# Changing a minibinder against a response regulatory domain-containing protein

The target is a response regulatory domain-containing protein from Actinomycetes, possibly a single domain of it.

Target sequence: MRADRPGWHAWWVTVRCLLVDDNLHFLTAARVLLEREGVAVVGTATAAADALHQAADLRPDVTLVDIGLGDESGFDLARQLAAGSDPAPVIMISTHAQDDYATLLATSPALGFISKITLSARAIHDVLAGGGPAAPPVSEPRGR

Starting binder: PEDDVSEEELEEQMAVAEKIMKKLKKFAKKLLKKLKKIKNFQKAVKILQKVIDKLTKAVEKSSFSKRVKDRLLFHLNAIFILIVLSL

Backbone model:
């Protein structure tokens, strides 16, 4: 159930995630892992156009975007998602190290970065919470 | 508190956890070789998921502190992802 302005109940609400990656094996692994850990994977997309449509339709709490999205740029998609009405946070993901993308991440509207190898519900929650030691209990889900 | 064990006990637990992680890495390599023989990708992933679930439950039932359990679970997740990406 999506919350009705329940900032003080945010940690009770399942985070709804849209995954964007052209690697079907990764999408399978990420869905299995994240759903096991209590994150709802509400959609998956392998291309930017589909990701934009699903983001508008599903209104996820967070969208994970692979930096290398086939022959498209995940950073371009992140900018397009952020330009939307009431955009959800975008987290960039990659098999490469964050340092390889430091300049692009610094100029991106993406909220953060998670290595695909270390993906977890905790990693998502930490980025959404700004990496603090405790999740903020008053944070609203998407549409904050 | 999440770390209600002494600093000395925590260091001992971390040393044991490091040994466990080394054994898990060796196990993961052997498991990957066996899973690559399975032609159906979804079936291989389901088998892997069952193995990882059993290991996860064993870690959760252990007497390790929360910090040490979280570190072990982090490595189990990484092993799961790495194996699936290697299939």
């Amino acid at each position: 159930m999506r919350a009705d302005r329940p900032g003080w109940h945010a940690w009770w609400v399942t985070v709804r995630c849209l995954l964007v990656d052209d690697n079907l094996h990764f999408l399978t692994a990420a869905r299995v892992l994240l759903e096991r850990e209590g994150v709802a994977v509400v959609g998956t997309a392998t291309a930017a156009a589909d990701a934009l449509h699903q983001a508008a339709d599903l209104r996820p709490d967070v969208t994970l975007v692979d930096i290398g999205l086939g022959d498209e740029s995940g950073f371009d998609l992140a900018r397009q998602l952020a330009a939307g009405s009431d955009p959800a946070p975008v987290i960039m993901i990659s098999t490469h190290a964050q340092d390889d993308y430091a300049t692009l991440l610094a100029t991106s509207p993406a909220l953060g970065f998670i290595s695909k190898i270390t993906l977890s519900a905790r990693a998502i929650h930490d980025v959404l919470a700004g990496g603090g030691p405790a999740a903020p209990p008053v944070s609203e889900p998407r549409g904050r | 508190p999440e770390d209600d064990v002494s600093e000395e006990e925590l260091e001992e637990q971390m040393a044991v956890a490091e040994k466990i992680m080394k054994k898990l890495k060796k196990f993961a390599k052997k498991l990957l070789k066996k899973l690559k023989k399975i032609k159906n990708f979804q079936k291989a992933v389901k088998i892997l998921q069952k193995v990882i679930d059993k290991l996860t439950k064993a870690v959760e039932k252990s007497s390790f502190s929360k910090r040490v359990k979280d570190r072990l679970l982090f490595h189990l997740n990484a092993i799961f992802i790495l194996i699936v990406l290697s299939l």

Every structure and every shift in binding described here comes from computation, not from measurement.

## 1. D53R

D53R, in the binder's second helix, is expected to hurt binding. D53 forms a salt bridge with target R36, and arginine would set two positive charges side by side. Repulsion is plausible, though the mutant cannot be placed reliably on the target. The starting design remains the current lead.

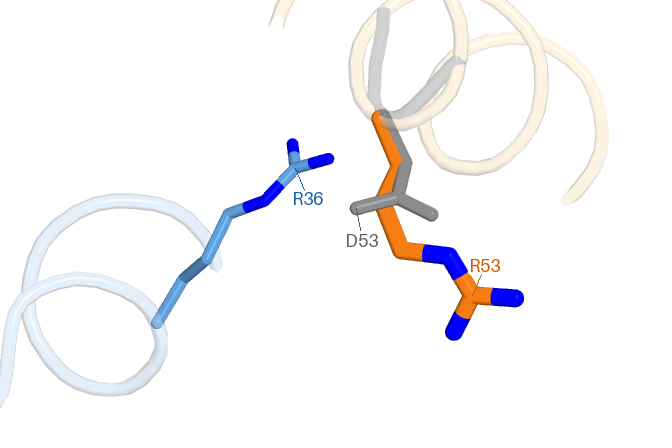
D53R and target R36, with the old side chain in gray, the new one in orange and the target residue in blue. In every panel, a dashed line is a polar contact in that particular model; some don't hold up in repeat predictions, and the text doesn't count them.

## 2. Q49N

Q49N, also in helix 2, is expected to help. Glutamine rests against target V32. Asparagine, one carbon shorter, keeps that contact and adds a hydrogen bond to target R36, while binder D53 loses its salt bridge to the same arginine. The trade appears worthwhile, and this mutant becomes the current lead.

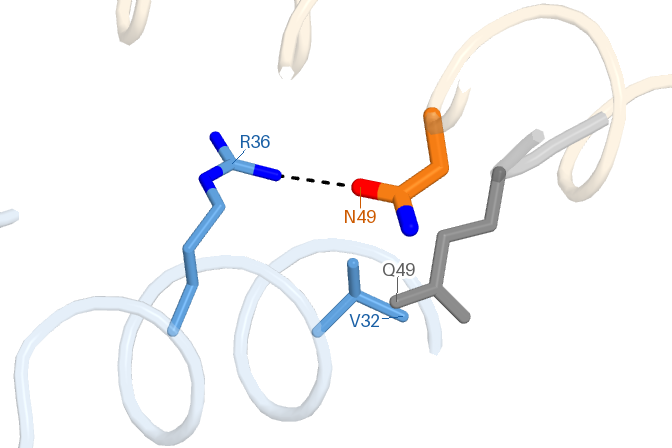
Q49N beside target V32 and R36.

## 3. L85E

L85E, in helix 3, is expected to hurt badly and is dropped. Leucine lies against target F26, a nonpolar pairing that a charged carboxylate would probably spoil. The mutant's own contacts are uncertain.

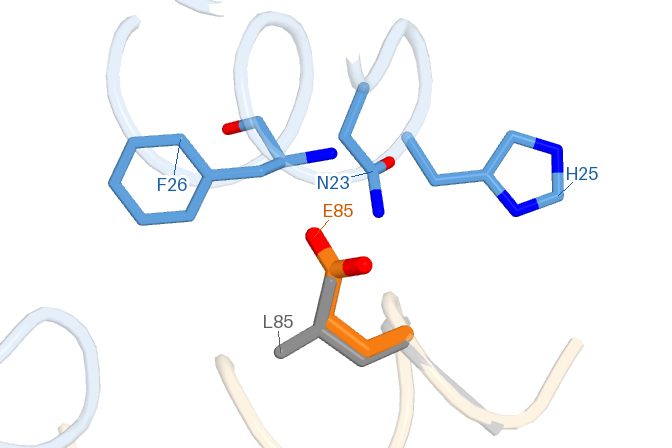
L85E overlaid on the earlier pose, with target N23, H25 and F26.

## 4. N49L

N49L is expected to hurt considerably, so N49 stays. Leucine cannot hydrogen-bond to target R36, and it also fails to hold the contact with target V32. Farther away, binder K66 and D70 lose their contacts with target R122. A short polar amide seems to suit this position better than a hydrocarbon of similar size.

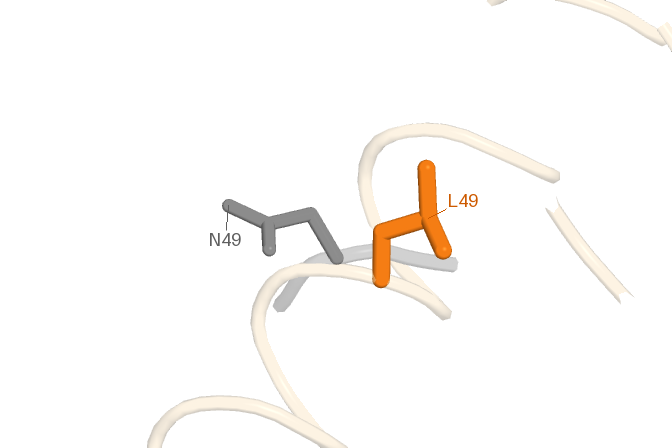
N49L, with the old binder overlaid on the new pose.

## 5. F41A and D70Y

Together, F41A in helix 2 and D70Y in helix 3 are expected to hurt greatly. F41 spans target H25 and T28, whereas alanine reaches only H25. Tyrosine gives up D70's salt bridge and merely grazes target R122 and P137. Binder I81 gains a contact with target F26, and binder K66 no longer sits near R122. This mutant cannot separate the two changes, and neither is kept.

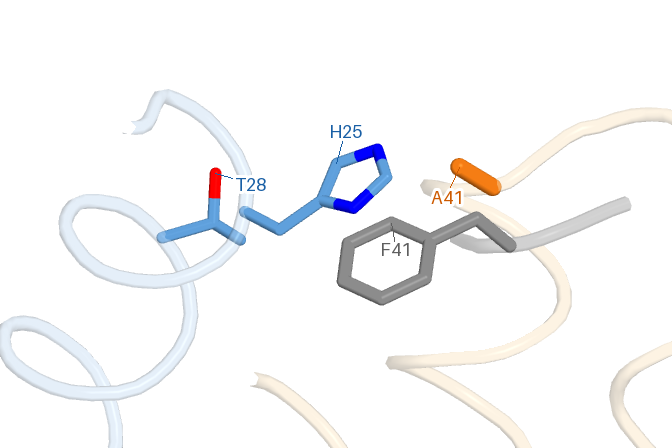
F41A with target H25 and T28.

## 6. F41A

F41A alone is also expected to hurt greatly. Alanine again meets only target H25. Binder V45 loses target T28 as well, and binder K66 and D70 part from target R122, suggesting that the large ring helps seat the whole binder. Removing it is damaging enough without D70Y, whose own effect remains unknown. F41 stays.

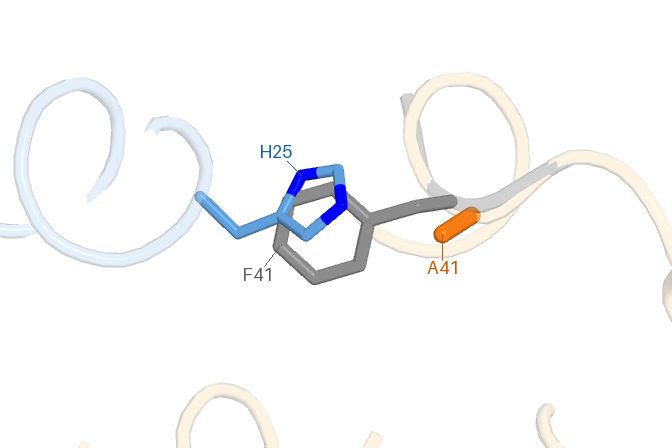
F41A with target H25, the old binder overlaid on the new pose.

## 7. N77L

In helix 3, N77L is expected to hurt severely and is set aside. Asparagine both touches target L33 and hydrogen-bonds to target E37. Leucine could offer only the nonpolar contact, which may be why no dependable bound arrangement emerges.

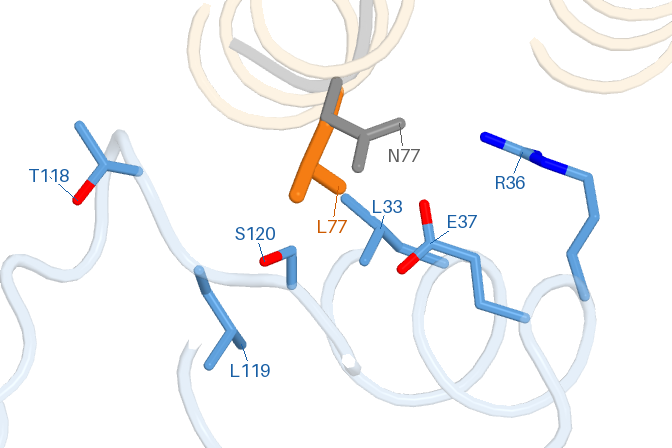
N77L overlaid on the earlier pose, near target L33, R36, E37 and L119.

## 8. N77S

N77S is expected to hurt severely too, and the mutant's placement is uncertain. Serine can form hydrogen bonds but may be too short to reach both target L33 and E37. Polarity alone is apparently insufficient, and the current lead keeps N77.

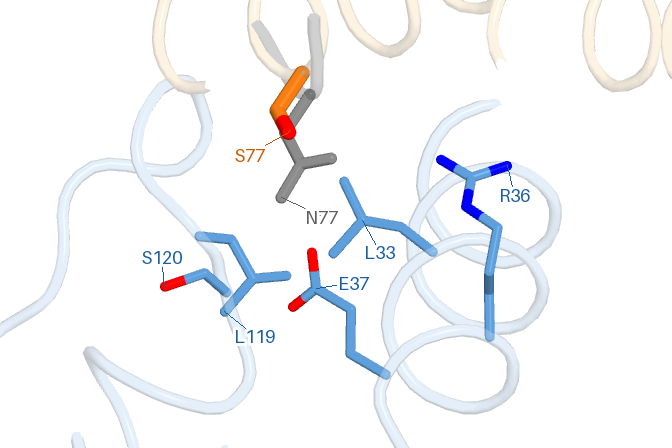
N77S among target L33, R36, E37, L119 and S120.

## 9. F80H

F80H, in helix 3, is expected to hurt a great deal and is discarded. Phenylalanine covers a hydrophobic patch formed by target A29, V32 and L33. Histidine's smaller, more polar ring presumably matches that surface poorly, though there is no trustworthy model of this complex to confirm it.

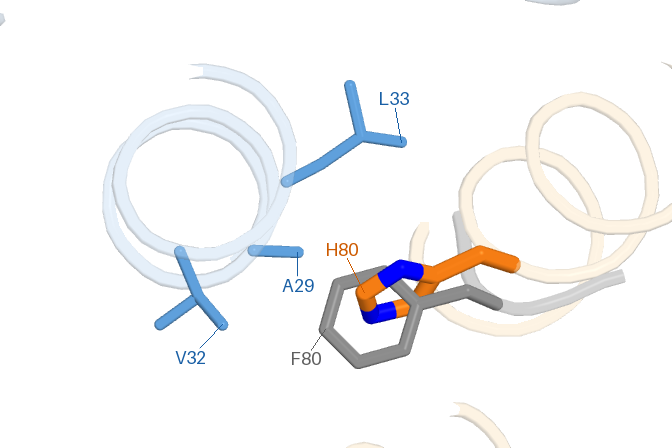
F80H with target A29, V32 and L33.

## 10. E7D

E7D, in helix 1, is expected to make little difference. Neither side chain holds a lasting contact with the target, and the negative charge is preserved. The current lead is unchanged.

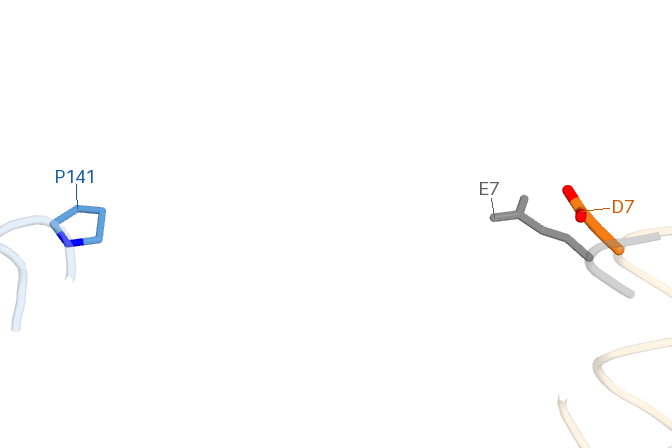
E7D with target P141.

## 11. T56I

T56I, in helix 2, is expected to help. Threonine has no consistent partner on the target, while isoleucine settles against target R36. Arginine carries a stretch of hydrocarbon below its charged tip, so added nonpolar contact is a likely explanation. The change joins Q49N in the current lead.

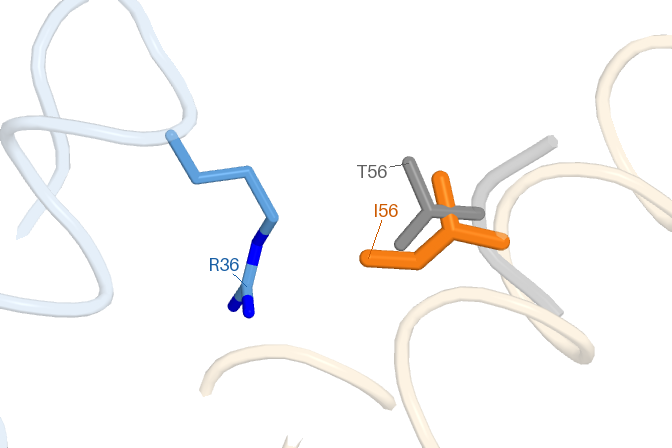
T56I beside target R36.

## 12. F80D

F80D is expected to hurt sharply and is not kept. It replaces the ring covering target A29, V32 and L33 with a short, charged group that is costly to remove from water. No convincing complex results. As with histidine, lost hydrophobic coverage is the probable cause.

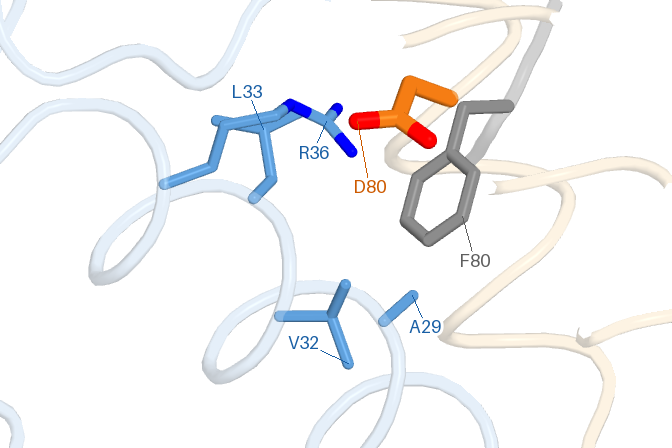
F80D overlaid on the earlier pose, with target A29, V32, L33 and R36.

## 13. N77V and F80Q

The combination of N77V and F80Q is expected to hurt badly. Valine cannot reproduce the hydrogen bond to target E37, and glutamine offers a polar amide to the target's patch around V32. The mutant has no reliable placement, and either change or both could be responsible. Neither carries forward.

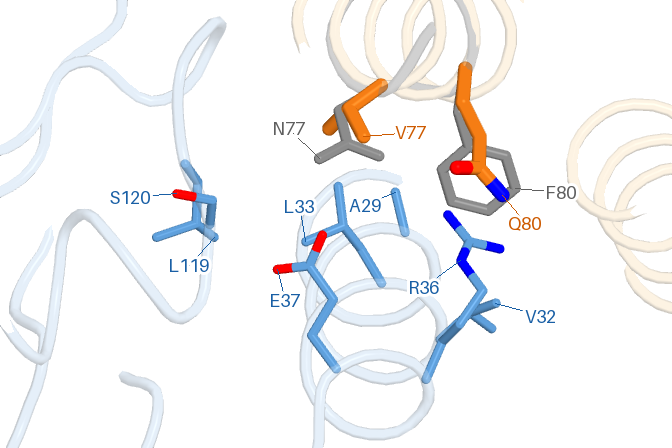
N77V and F80Q overlaid on the earlier pose, near target A29, V32, L33, R36 and E37.

## 14. F74W

F74W, in helix 3, is expected to leave binding about the same. Both rings lean on target T118, and the larger tryptophan finds no additional steady partner. The current lead stands.

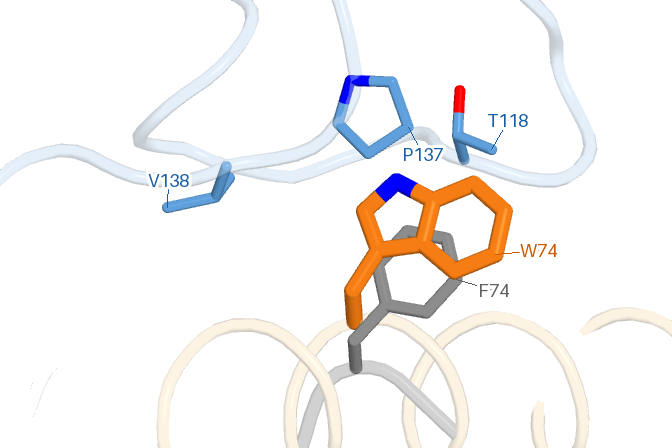
F74W with target T118, P137 and V138.

## 15. D53E and F74E

Made together, D53E and F74E are expected to help, and both enter the current lead. E53 only brushes target R36, as D53 does in the previous lead, while E74 gives up the contact with target T118. These contacts do not explain the gain, and neither change can be credited alone.

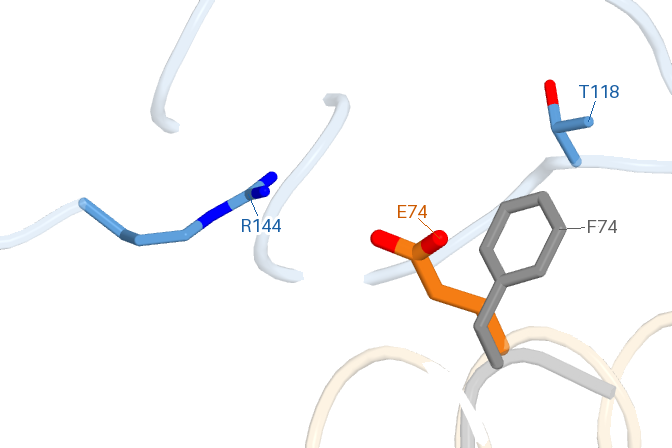
F74E with target T118 and R144.

## 16. A44S

A44S, in helix 2, is expected to hurt heavily, so A44 stays. Neither residue steadily touches the target, leaving the contacts uninformative, and the mutant's bound position is unclear. Serine is more polar and less helix-favoring than alanine, so it might disturb the binder's own fold.

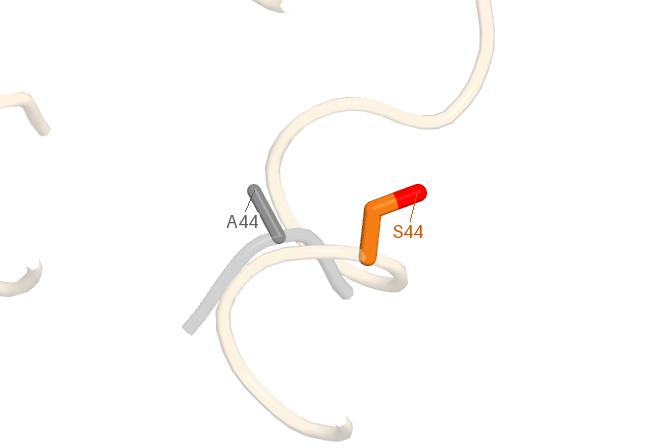
A44S overlaid on the earlier pose.

## The final design

The best design is the mutant from step 15, which carries Q49N, D53E, T56I and F74E. It is predicted to bind far better than the starting design, with a confidently modelled interface.

Final binder: PEDDVSEEELEEQMAVAEKIMKKLKKFAKKLLKKLKKIKNFQKAVKILNKVIEKLIKAVEKSSFSKRVKDRLLEHLNAIFILIVLSL

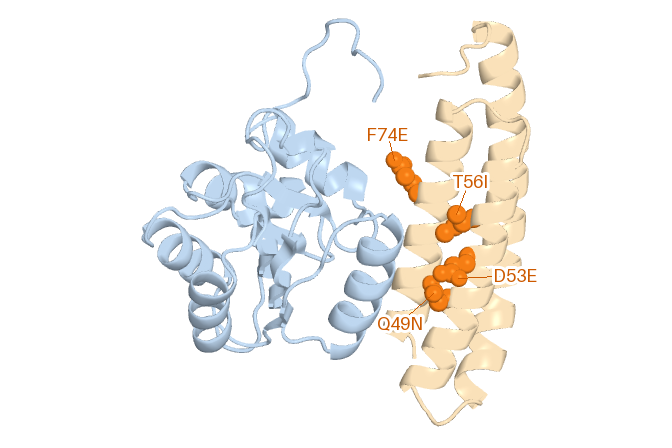
The final complex, with the target in pale blue, the binder in pale orange and the side chains that differ from the start as orange spheres.

## What this target wants from a binder

The predictions favor large hydrophobic side chains along the target's helical face: binder F41 on target H25 and T28, F80 on A29, V32 and L33, and L85 on F26. Binder V45, I81, L82 and V84 extend this nonpolar surface, although no mutant tests them.

They also favor asparagine at two polar sites. In the final model, binder N49 hydrogen-bonds to target R36, and binder N77 to both R36 and E37, while each also touches the hydrophobic patch. A nonpolar isoleucine at binder position 56 adds contact with R36. Binder D70 retains its salt bridge to target R122, though its value is never isolated. Binder position 74 appears not to need a ring, at least alongside E53.

The predictions argue against shrinking binder F41, putting polar or charged groups at 80 or 85, and replacing either asparagine with a hydrocarbon side chain. They also disfavor serine at 77 or 44, and arginine at 53 opposite target R36.